Mutations in a nanobody modeled against an Achromobacter DUF6984 family protein

Target, a DUF6984 family protein from Achromobacter (possibly one domain of it): MMRKLRAAEIGFLKKMIECSGCERKISWPLEDLLVEEMDDGDMGSLSFVSEKSCRALGEDIAKTEFFDKDGILVLVTLSLDNYGDLFEMDVWKTDFSRLIAFPIV

Starting binder, a 121-residue nanobody: QVQLVETGGGSVQAGDSLTLSCAASERISRALAIGWYRQVPGKEREPVAALLVSSGPTNYADSVEGRFTISRDNAKNTMYLRMSSLKPEDTAVYYCAAKYKNRYTGSRLYWGQGTQVTVSS

The predicted pose of the binder on its target:
């Protein structure tokens, strides 16, 4: 189901993009983007919606890690598609449990 | 589309052991991670065990630590959950899961159809 990004997701994504130095590659305000939640056991992964045909995974532009509130390591990778638009934010909590919260930025 | 098929479920008595198997249509050695979940009717799926394929650490739910062991056999393309000292609380449908990264779908967690484990007191 398509939805807009939540405030915590926008804050986290902005920080990832700023740290990566890839701000110029992102042409849309994050507030306007549509996402779908992945069926990943509520780990928090998002796919970015696009109408472009023949989309494929392109460049990974940022990677980070943090510890969730329960102390479990979470790995996050932000990727572009082959058109240079956001493709996915892969959030992988390393025990496969659900994400409690994105860190406050 | 990755397909995962669980086998080895059944009915056992408390204190018994049981090993679940999961055959994958893609090479397990190419997965980023593998794991097992379980679901009691009326409740959400909960993680049981996870293994990072490349780096090696395992994680277990507190309720099964010390009793369950996740493993794999890359040659047979199969992952396992060895369950010992089973309790009635372990009664659930067990699902295997594997995380793969694909050029067209991106990163995805795939699930099997499940196998029933019933533990009687």
């Amino acid at each position: 189901m398509m939805r807009k990004l939540r405030a915590a997701e926008i804050g986290f994504l902005k920080k990832m993009i700023e740290c990566s130095g890839c701000e110029r590659k992102i042409s849309w305000p994050l507030e306007d983007l549509l996402v779908e939640e992945m069926d990943d056991g509520d780990m928090g992964s998002l796919s970015f919606v696009s109408e472009k045909s023949c989309r494929a995974l392109g460049e990974d532009i940022a990677k980070t890690e943090f510890f969730d509130k329960d102390g479990i390591l979470v790995l996050v990778t932000l990727s572009l598609d082959n058109y240079g638009d956001l493709f996915e934010m892969d959030v992988w909590k390393t025990d496969f449990s659900r994400l409690i919260a994105f860190p406050i930025v | 589309q990755v397909q995962l098929v669980e086998t080895g479920g059944g009915s056992v008595q408390a204190g018994d052991s049981l090993t679940l198997s999961c055959a994958a249509s893609e090479r397990i050695s190419r997965a980023l991670a593998i794991g097992w979940y379980r679901q009691v009717p009326g409740k959400e799926r909960e993680p049981v065990a996870a293994l990072l394929v490349s780096s090696g650490p395992t994680n277990y739910a507190d309720s099964v630590e010390g009793r369950f062991t996740i493993s794999r056999d890359n040659a047979k393309n199969t992952m396992y959950l060895r369950m010992s000292s089973l309790k009635p609380e372990d009664t659930a449908v067990y699902y295997c899961a594997a995380k793969y990264k694909n050029r067209y779908t991106g990163s995805r967690l795939y699930w099997g159809q499940g196998t029933q484990v019933t533990v009687s007191s």

The site combined target strands bearing Glu88, Asp90 and Trp92 with loops bearing Asp40, Leu57, Asp60 and Phe96. The nanobody's CDR3 lay along the acidic residues, while its CDR1, CDR2 and framework gathered around the aromatic rings. Numbering is sequential along each chain and follows no antibody scheme. All structures and binding effects were computed, and none was tested experimentally.

The first variant, p.Ile34Val + p.Arg103Tyr, changed a CDR1 residue that grazed target Phe96 and a CDR3 residue that shared a backbone hydrogen bond with target Leu57. With these mutations, engagement was predicted to be preserved. Both contacts persisted, and binder Tyr103 also rested against target Ala56. A bond between backbones probably depended little on the side chain. The starting design remained the current lead.

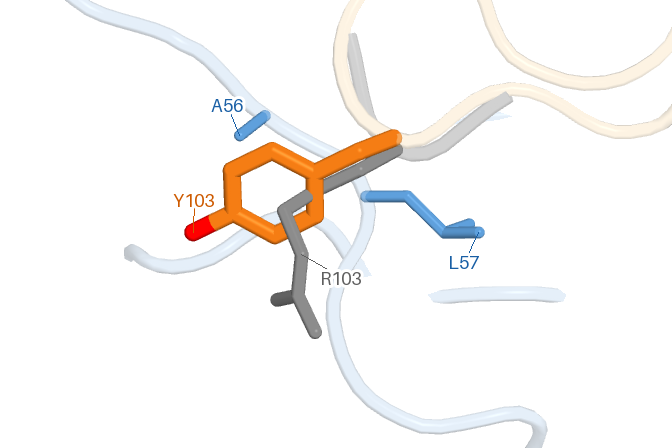
Binder mutation p.Arg103Tyr, with the old side chain in gray, the new one in orange, and target Ala56 and Leu57 in blue. These views use one predicted model apiece and draw its polar contacts as dashes; only those that persist from model to model count as bonds in the text.

In p.Ile34Phe + p.Asn59Val + p.Gly106Leu, the original isoleucine had grazed target Phe96, and the glycine target Phe87 and Glu88. Binder Asn59, in CDR2, had bonded to the backbone of target Thr94 and lain against Asp95. The combination appeared to hurt predicted binding severely, and no reliable bound arrangement emerged. Added bulk or loss of the polar amide could have been responsible.

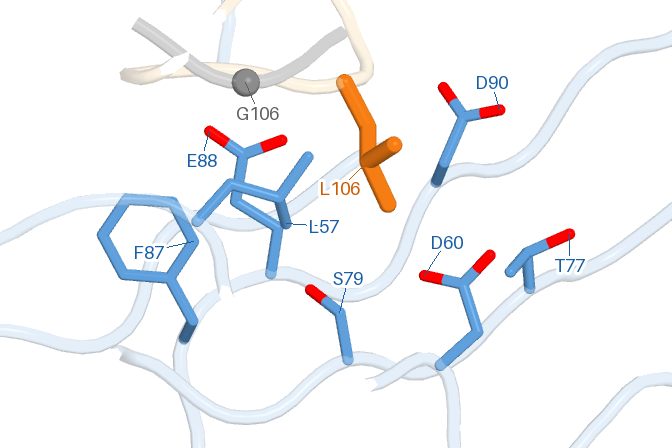
Binder mutation p.Gly106Leu with target Leu57, Asp60, Phe87, Glu88 and Asp90.

Variant p.Thr105Ser removed a methyl group from a CDR3 residue that only brushed target Phe87 and Glu88. This form was predicted to grip about as tightly as the current lead and was not retained. The serine still brushed Phe87, and the methyl group apparently contributed little.

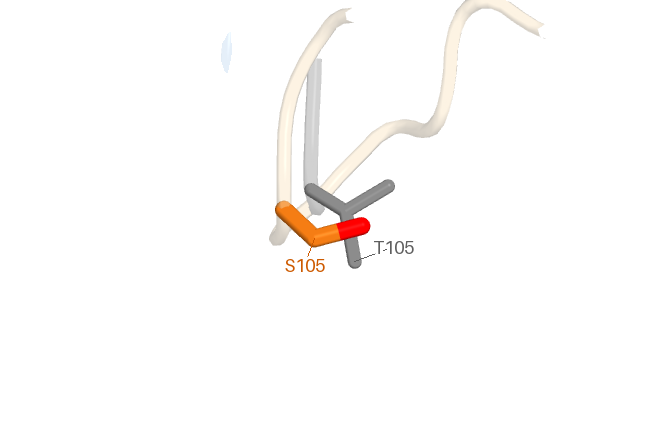
Binder mutation p.Thr105Ser, with no target residue near enough to be drawn.

Variant p.Ala33Ser + p.Tyr104Gly + p.Arg108Lys replaced a CDR1 alanine lying against target Trp92 and Phe96, and CDR3 residues resting on target Ala56 and Met38, respectively. It was computed to be a large regression from the current lead and was discarded. The binder could not be placed with confidence. A hydroxyl beside the aromatic rings, a looser CDR3 or the altered basic side chain might each have contributed.

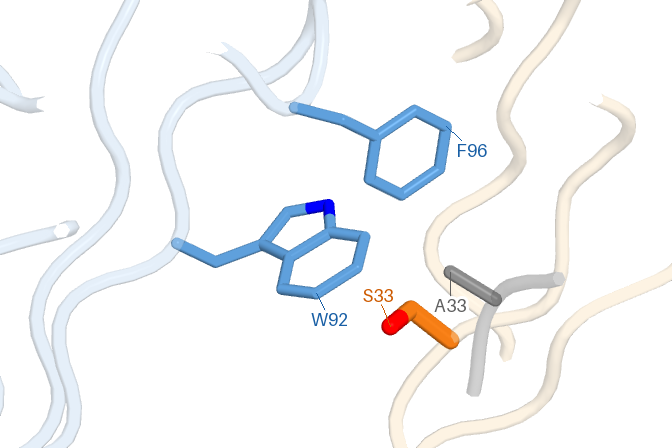
Binder mutation p.Ala33Ser with target Trp92 and Phe96.

Both mutations in p.Asn102Ser + p.Ser107Thr lay in CDR3. Binder Asn102 had skimmed target Leu57, while binder Ser107 had contacted target Asp90 and hydrogen-bonded to Glu88 through backbone and side chain. The predicted result was an improvement, and this variant became the current lead. The local contacts were conserved, and binder framework residue Trp111 gained a hydrogen bond to the backbone of target Asp39. Threonine keeps the hydroxyl and adds a branch that may have steadied the loop, although neither mutation was examined alone.

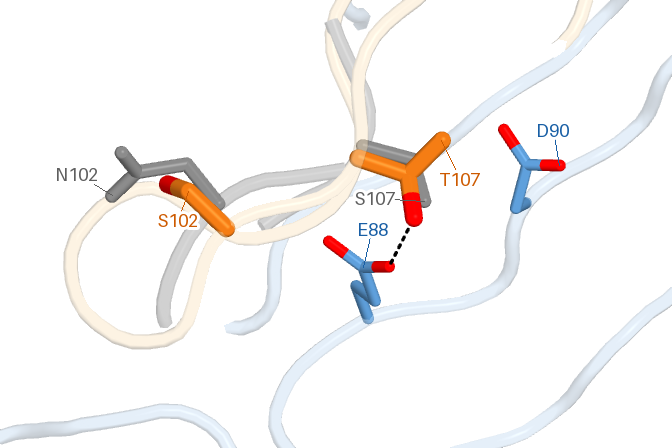
Binder mutations p.Asn102Ser + p.Ser107Thr with target Glu88 and Asp90.

Next came p.Gly106Lys + p.Thr107His + p.Leu109Lys, also in CDR3. The glycine had lightly touched target Leu57, Phe87 and Glu88, the threonine had bonded to Glu88, and the leucine had lain against target Asp40 and Phe96. This variant was predicted to bind far worse and was dropped. No dependable complex was obtained. Positive charge near an acidic surface presumably could not offset crowding or the loss of the hydroxyl and hydrophobic contact.

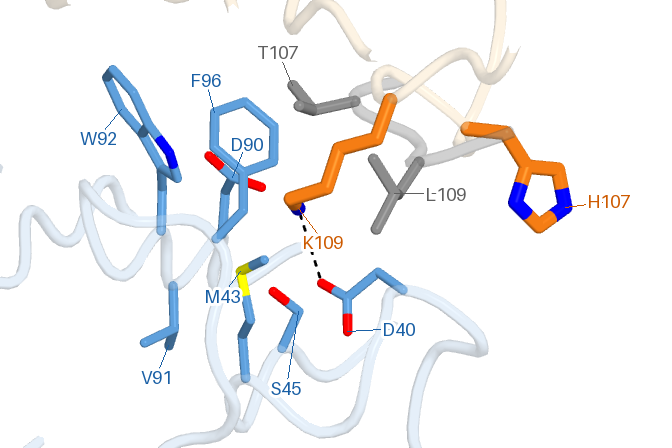
Binder mutations p.Thr107His + p.Leu109Lys with target Asp40, Met43, Asp90, Trp92 and Phe96.

Variant p.Leu52Arg changed a CDR2 residue that rested on target Trp92. With arginine there, engagement was expected to be enhanced, and the variant became the current lead. Binder Arg52 kept the Trp92 contact and reached target Thr94, as the leucine had in the starting design. Its long chain and flat, charged tip may have suited a tryptophan ring with polar surroundings.

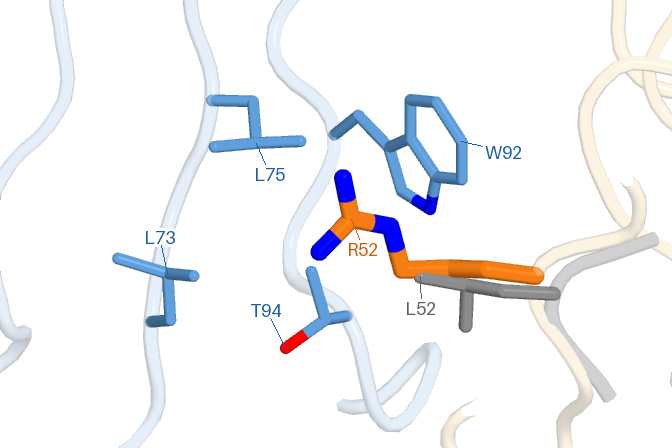
Binder mutation p.Leu52Arg with target Leu73, Leu75, Trp92 and Thr94.

In p.Lys101Arg, the original CDR3 lysine had lain along target Leu57 and formed a salt bridge with Asp60. The exchange appeared neutral for modeled binding, leaving the current lead unchanged. Arginine kept both interactions and added a hydrogen bond to target Ser79, while binder Trp111 reached target Gly41. Either basic residue apparently met the main needs of this position.

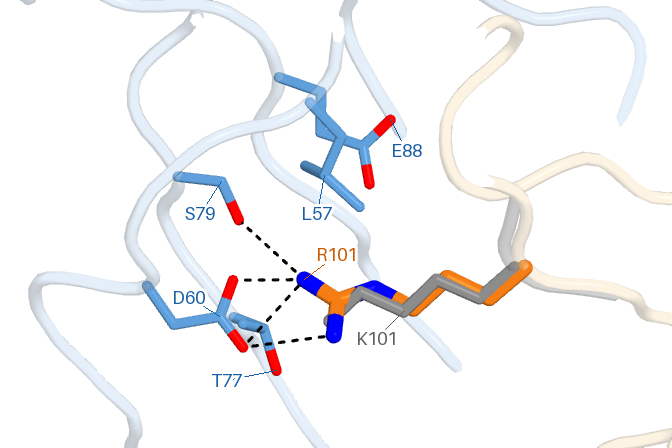
Binder mutation p.Lys101Arg with target Leu57, Asp60 and Ser79.

Variant p.Thr105Val swapped a hydroxyl for a methyl group at the fringe of target Phe87 and Glu88. The valine form was predicted to hold the target about as tightly and was not adopted. Its contacts remained marginal. Together with the serine result, this suggested that binder position 105 contributed little to the interface.

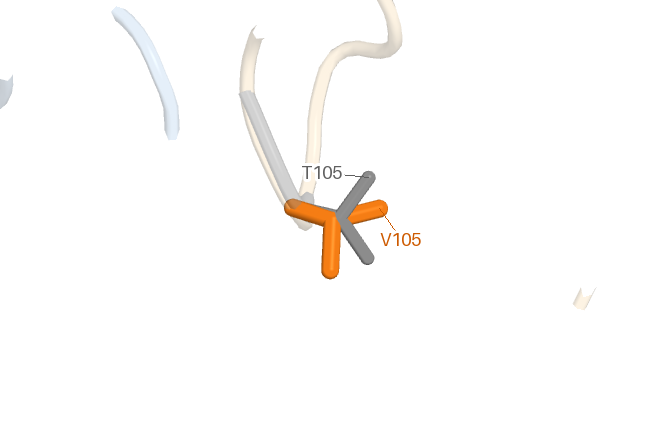
Binder mutation p.Thr105Val, with no target residue close enough to show.

Variant p.Arg30Ser + p.Pro57Ala + p.Lys101Arg altered CDR1 and CDR2 residues that lacked stable target contacts, along with the lysine facing target Leu57 and Asp60. It was computed to improve on the current lead and replaced it. Binder Ser30 and Ala57 made no lasting contacts either. Binder Arg101 again bonded to target Ser79 and binder Trp111 met target Gly41, while binder Arg52 lost target Thr94. Because p.Lys101Arg alone had been neutral, the contacts did not explain the gain, which may have involved loop conformation.

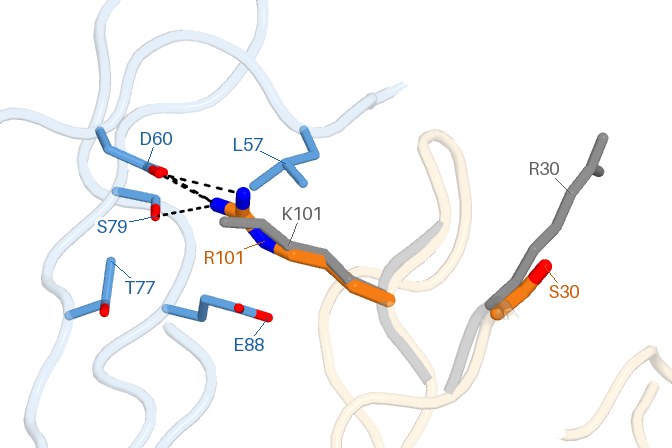
Binder mutations p.Arg30Ser + p.Lys101Arg with target Leu57, Asp60 and Ser79.

Variant p.Ala50Tyr enlarged a CDR2 residue seated against target Asp95 and Phe96. The prediction was a setback, and alanine was kept. Tyrosine contacted only Phe96, while binder Leu109 lost target Phe96 and binder Trp111 lost target Asp40. The large ring may have displaced neighboring parts of the interface.

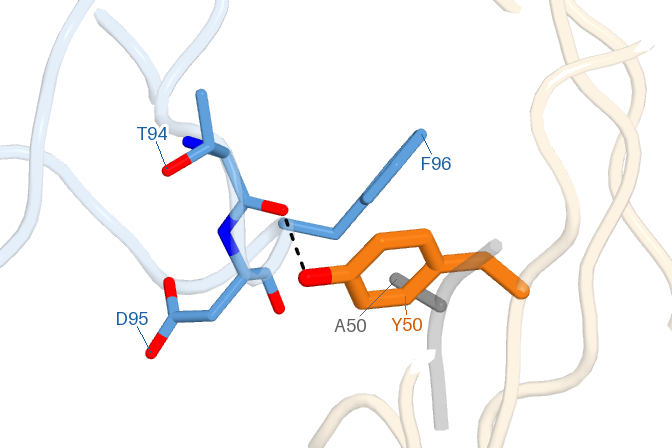
Binder mutation p.Ala50Tyr with target Thr94, Asp95 and Phe96.

Variant p.Ala50His replaced the same alanine beside target Asp95 and Phe96. It was predicted to bind about as well as the current lead, which stayed in place. Histidine also contacted only Phe96, and binder Tyr37 and Leu109 no longer lay against that ring. It may have been easier to accommodate than the larger tyrosine, but the lost contacts alone did not explain the difference.

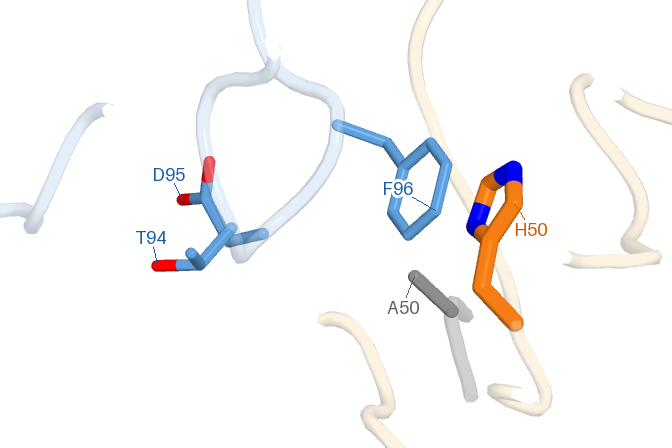
Binder mutation p.Ala50His with target Thr94, Asp95 and Phe96.

In p.Gly35Arg + p.Thr107Asn, the CDR1 glycine had scarcely reached target Phe96, and the threonine had engaged target Glu88 and Asp90. With both mutations, engagement was predicted to be greatly impaired, and neither was kept. Binder Arg35 contacted target Phe96 and bonded to the Asp40 backbone, and binder Asn107 added a hydrogen bond to target Asp90. However, binder Tyr37 lost its bond to the Phe96 backbone, and binder Ala50 and Arg108 parted from target Asp95 and Met38, respectively. The new interactions probably came at the expense of the overall fit.

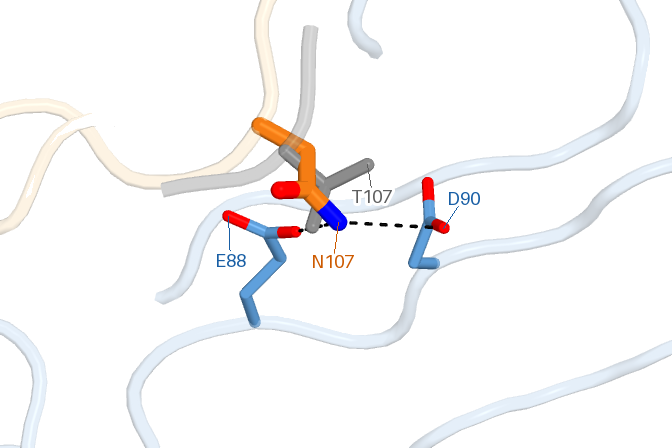
Binder mutation p.Thr107Asn with target Glu88 and Asp90.

Variant p.Gly35Ser changed only the glycine bordering target Phe96. It seemed neutral for predicted binding and was not carried forward. Serine settled against Phe96, while binder Ala50 lost target Asp95 and binder Trp111 lost target Asp40. A small side chain apparently fitted, with gains and losses roughly balancing.

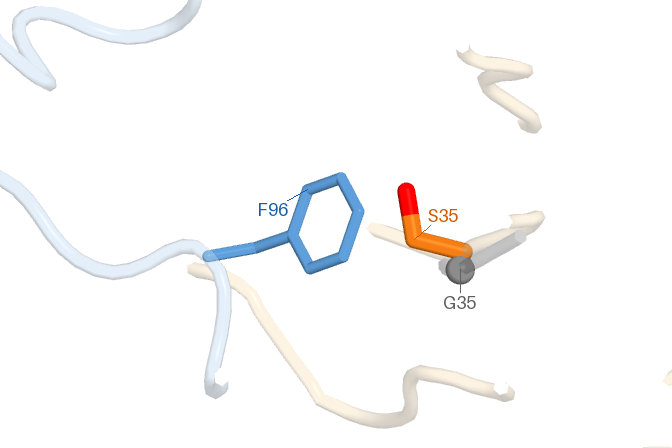
Binder mutation p.Gly35Ser with target Phe96.

Variant p.Arg52Tyr + p.Lys99Ile replaced basic residues that both contacted target Trp92, the CDR3 lysine also forming a salt bridge with target Asp90. This form was predicted to grip far less tightly and was set aside. Its position on the target was uncertain. Loss of the salt bridge was a plausible cause, but could not be separated from the changes around Trp92.

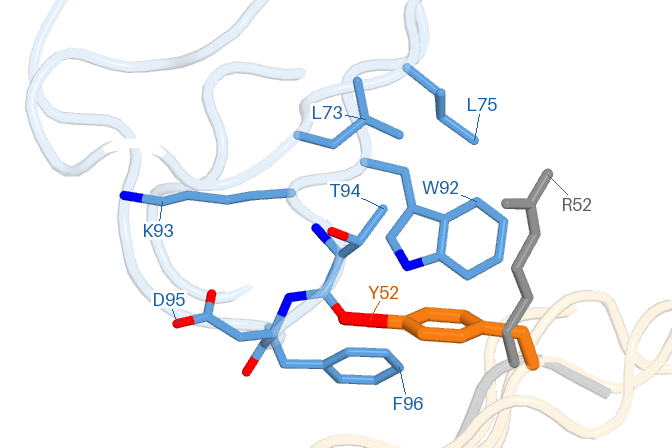
Binder mutation p.Arg52Tyr with target Leu73, Leu75, Trp92, Thr94 and Phe96.

In p.Thr107Lys + p.Leu109Glu, charged residues replaced the threonine bonded to target Glu88 and the leucine touching target Asp40 and Phe96. The computed outcome was a large regression, so the current lead stood. Modeling yielded no convincing binding mode. Glutamate may have been repelled by Asp40 and ill suited to Phe96, while lysine probably could not reproduce the threonine's short-reach hydrogen bonding.

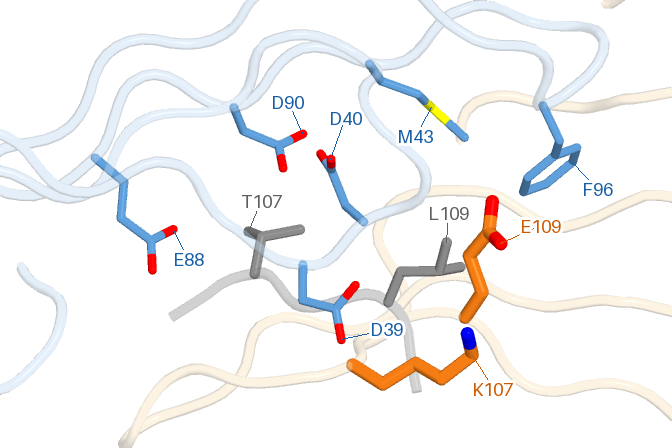
Binder mutations p.Thr107Lys + p.Leu109Glu with target Asp40, Glu88, Asp90 and Phe96.

Variant p.Arg108Val shortened a CDR3 residue that, in the current lead, lay against target Met38 and formed a salt bridge with Glu88. The predicted effect was a setback, and arginine was retained. Valine made no sustained target contact, and binder Trp111 lost its packing against target Asp40 and Gly41. Arginine's reach and charge probably helped secure this edge of the interface.

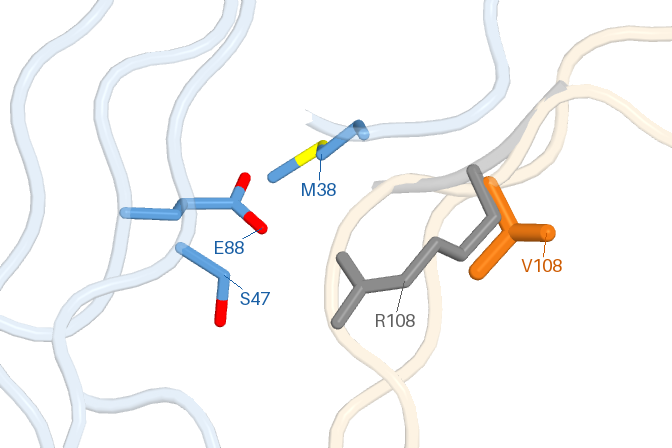
Binder mutation p.Arg108Val with target Met38, Ser47 and Glu88.

The best design overall carried p.Arg30Ser + p.Leu52Arg + p.Pro57Ala + p.Lys101Arg + p.Asn102Ser + p.Ser107Thr. It was predicted to bind far better than the starting nanobody, and its interface was modeled with confidence.

Final binder: QVQLVETGGGSVQAGDSLTLSCAASERISSALAIGWYRQVPGKEREPVAALRVSSGATNYADSVEGRFTISRDNAKNTMYLRMSSLKPEDTAVYYCAAKYRSRYTGTRLYWGQGTQVTVSS

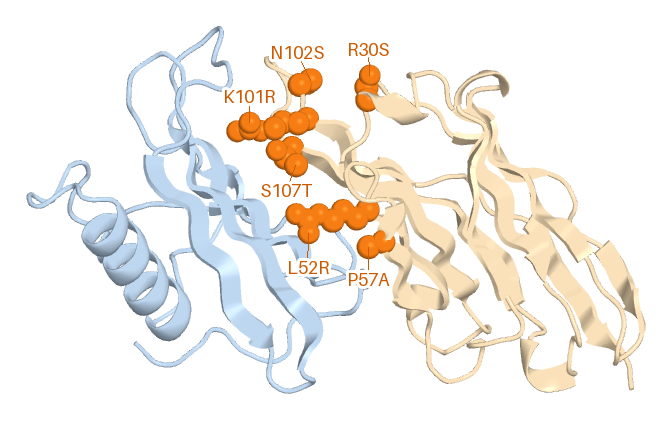
The whole final complex, with the target in pale blue, the binder in pale orange and side chains that differ from the start as orange spheres.

The predictions favored a binder that fitted closely around target Trp92 and Phe96 and met the nearby acidic residues with basic or hydroxyl groups. Around the rings, this meant small binder residues at 33, 35 and 50 (although histidine was tolerated at 50), arginine at 52 and hydrophobic Leu109. The binder's framework also took part, with Tyr37 and Pro47 at target Phe96, Glu44 paired with target Arg98, and Trp111 against the target's Asp39 to Gly41 loop. In CDR3, the favored pattern was Lys99 facing target Asp90, arginine or lysine at 101 facing target Asp60, and Thr107 and Arg108 engaging target Glu88. Binder position 103 bonded through its backbone and, like 105, tolerated the substitutions tried. The predictions disfavored tyrosine at 50 and valine at 108. They most strongly disfavored combinations that put bulky residues in place of binder Gly35 or Gly106, charged position 109 while removing the hydroxyl at 107, stripped the basic residues from 52 and 99, or altered 33, 104 and 108 together, although no single mutation in those combinations could be assigned the blame.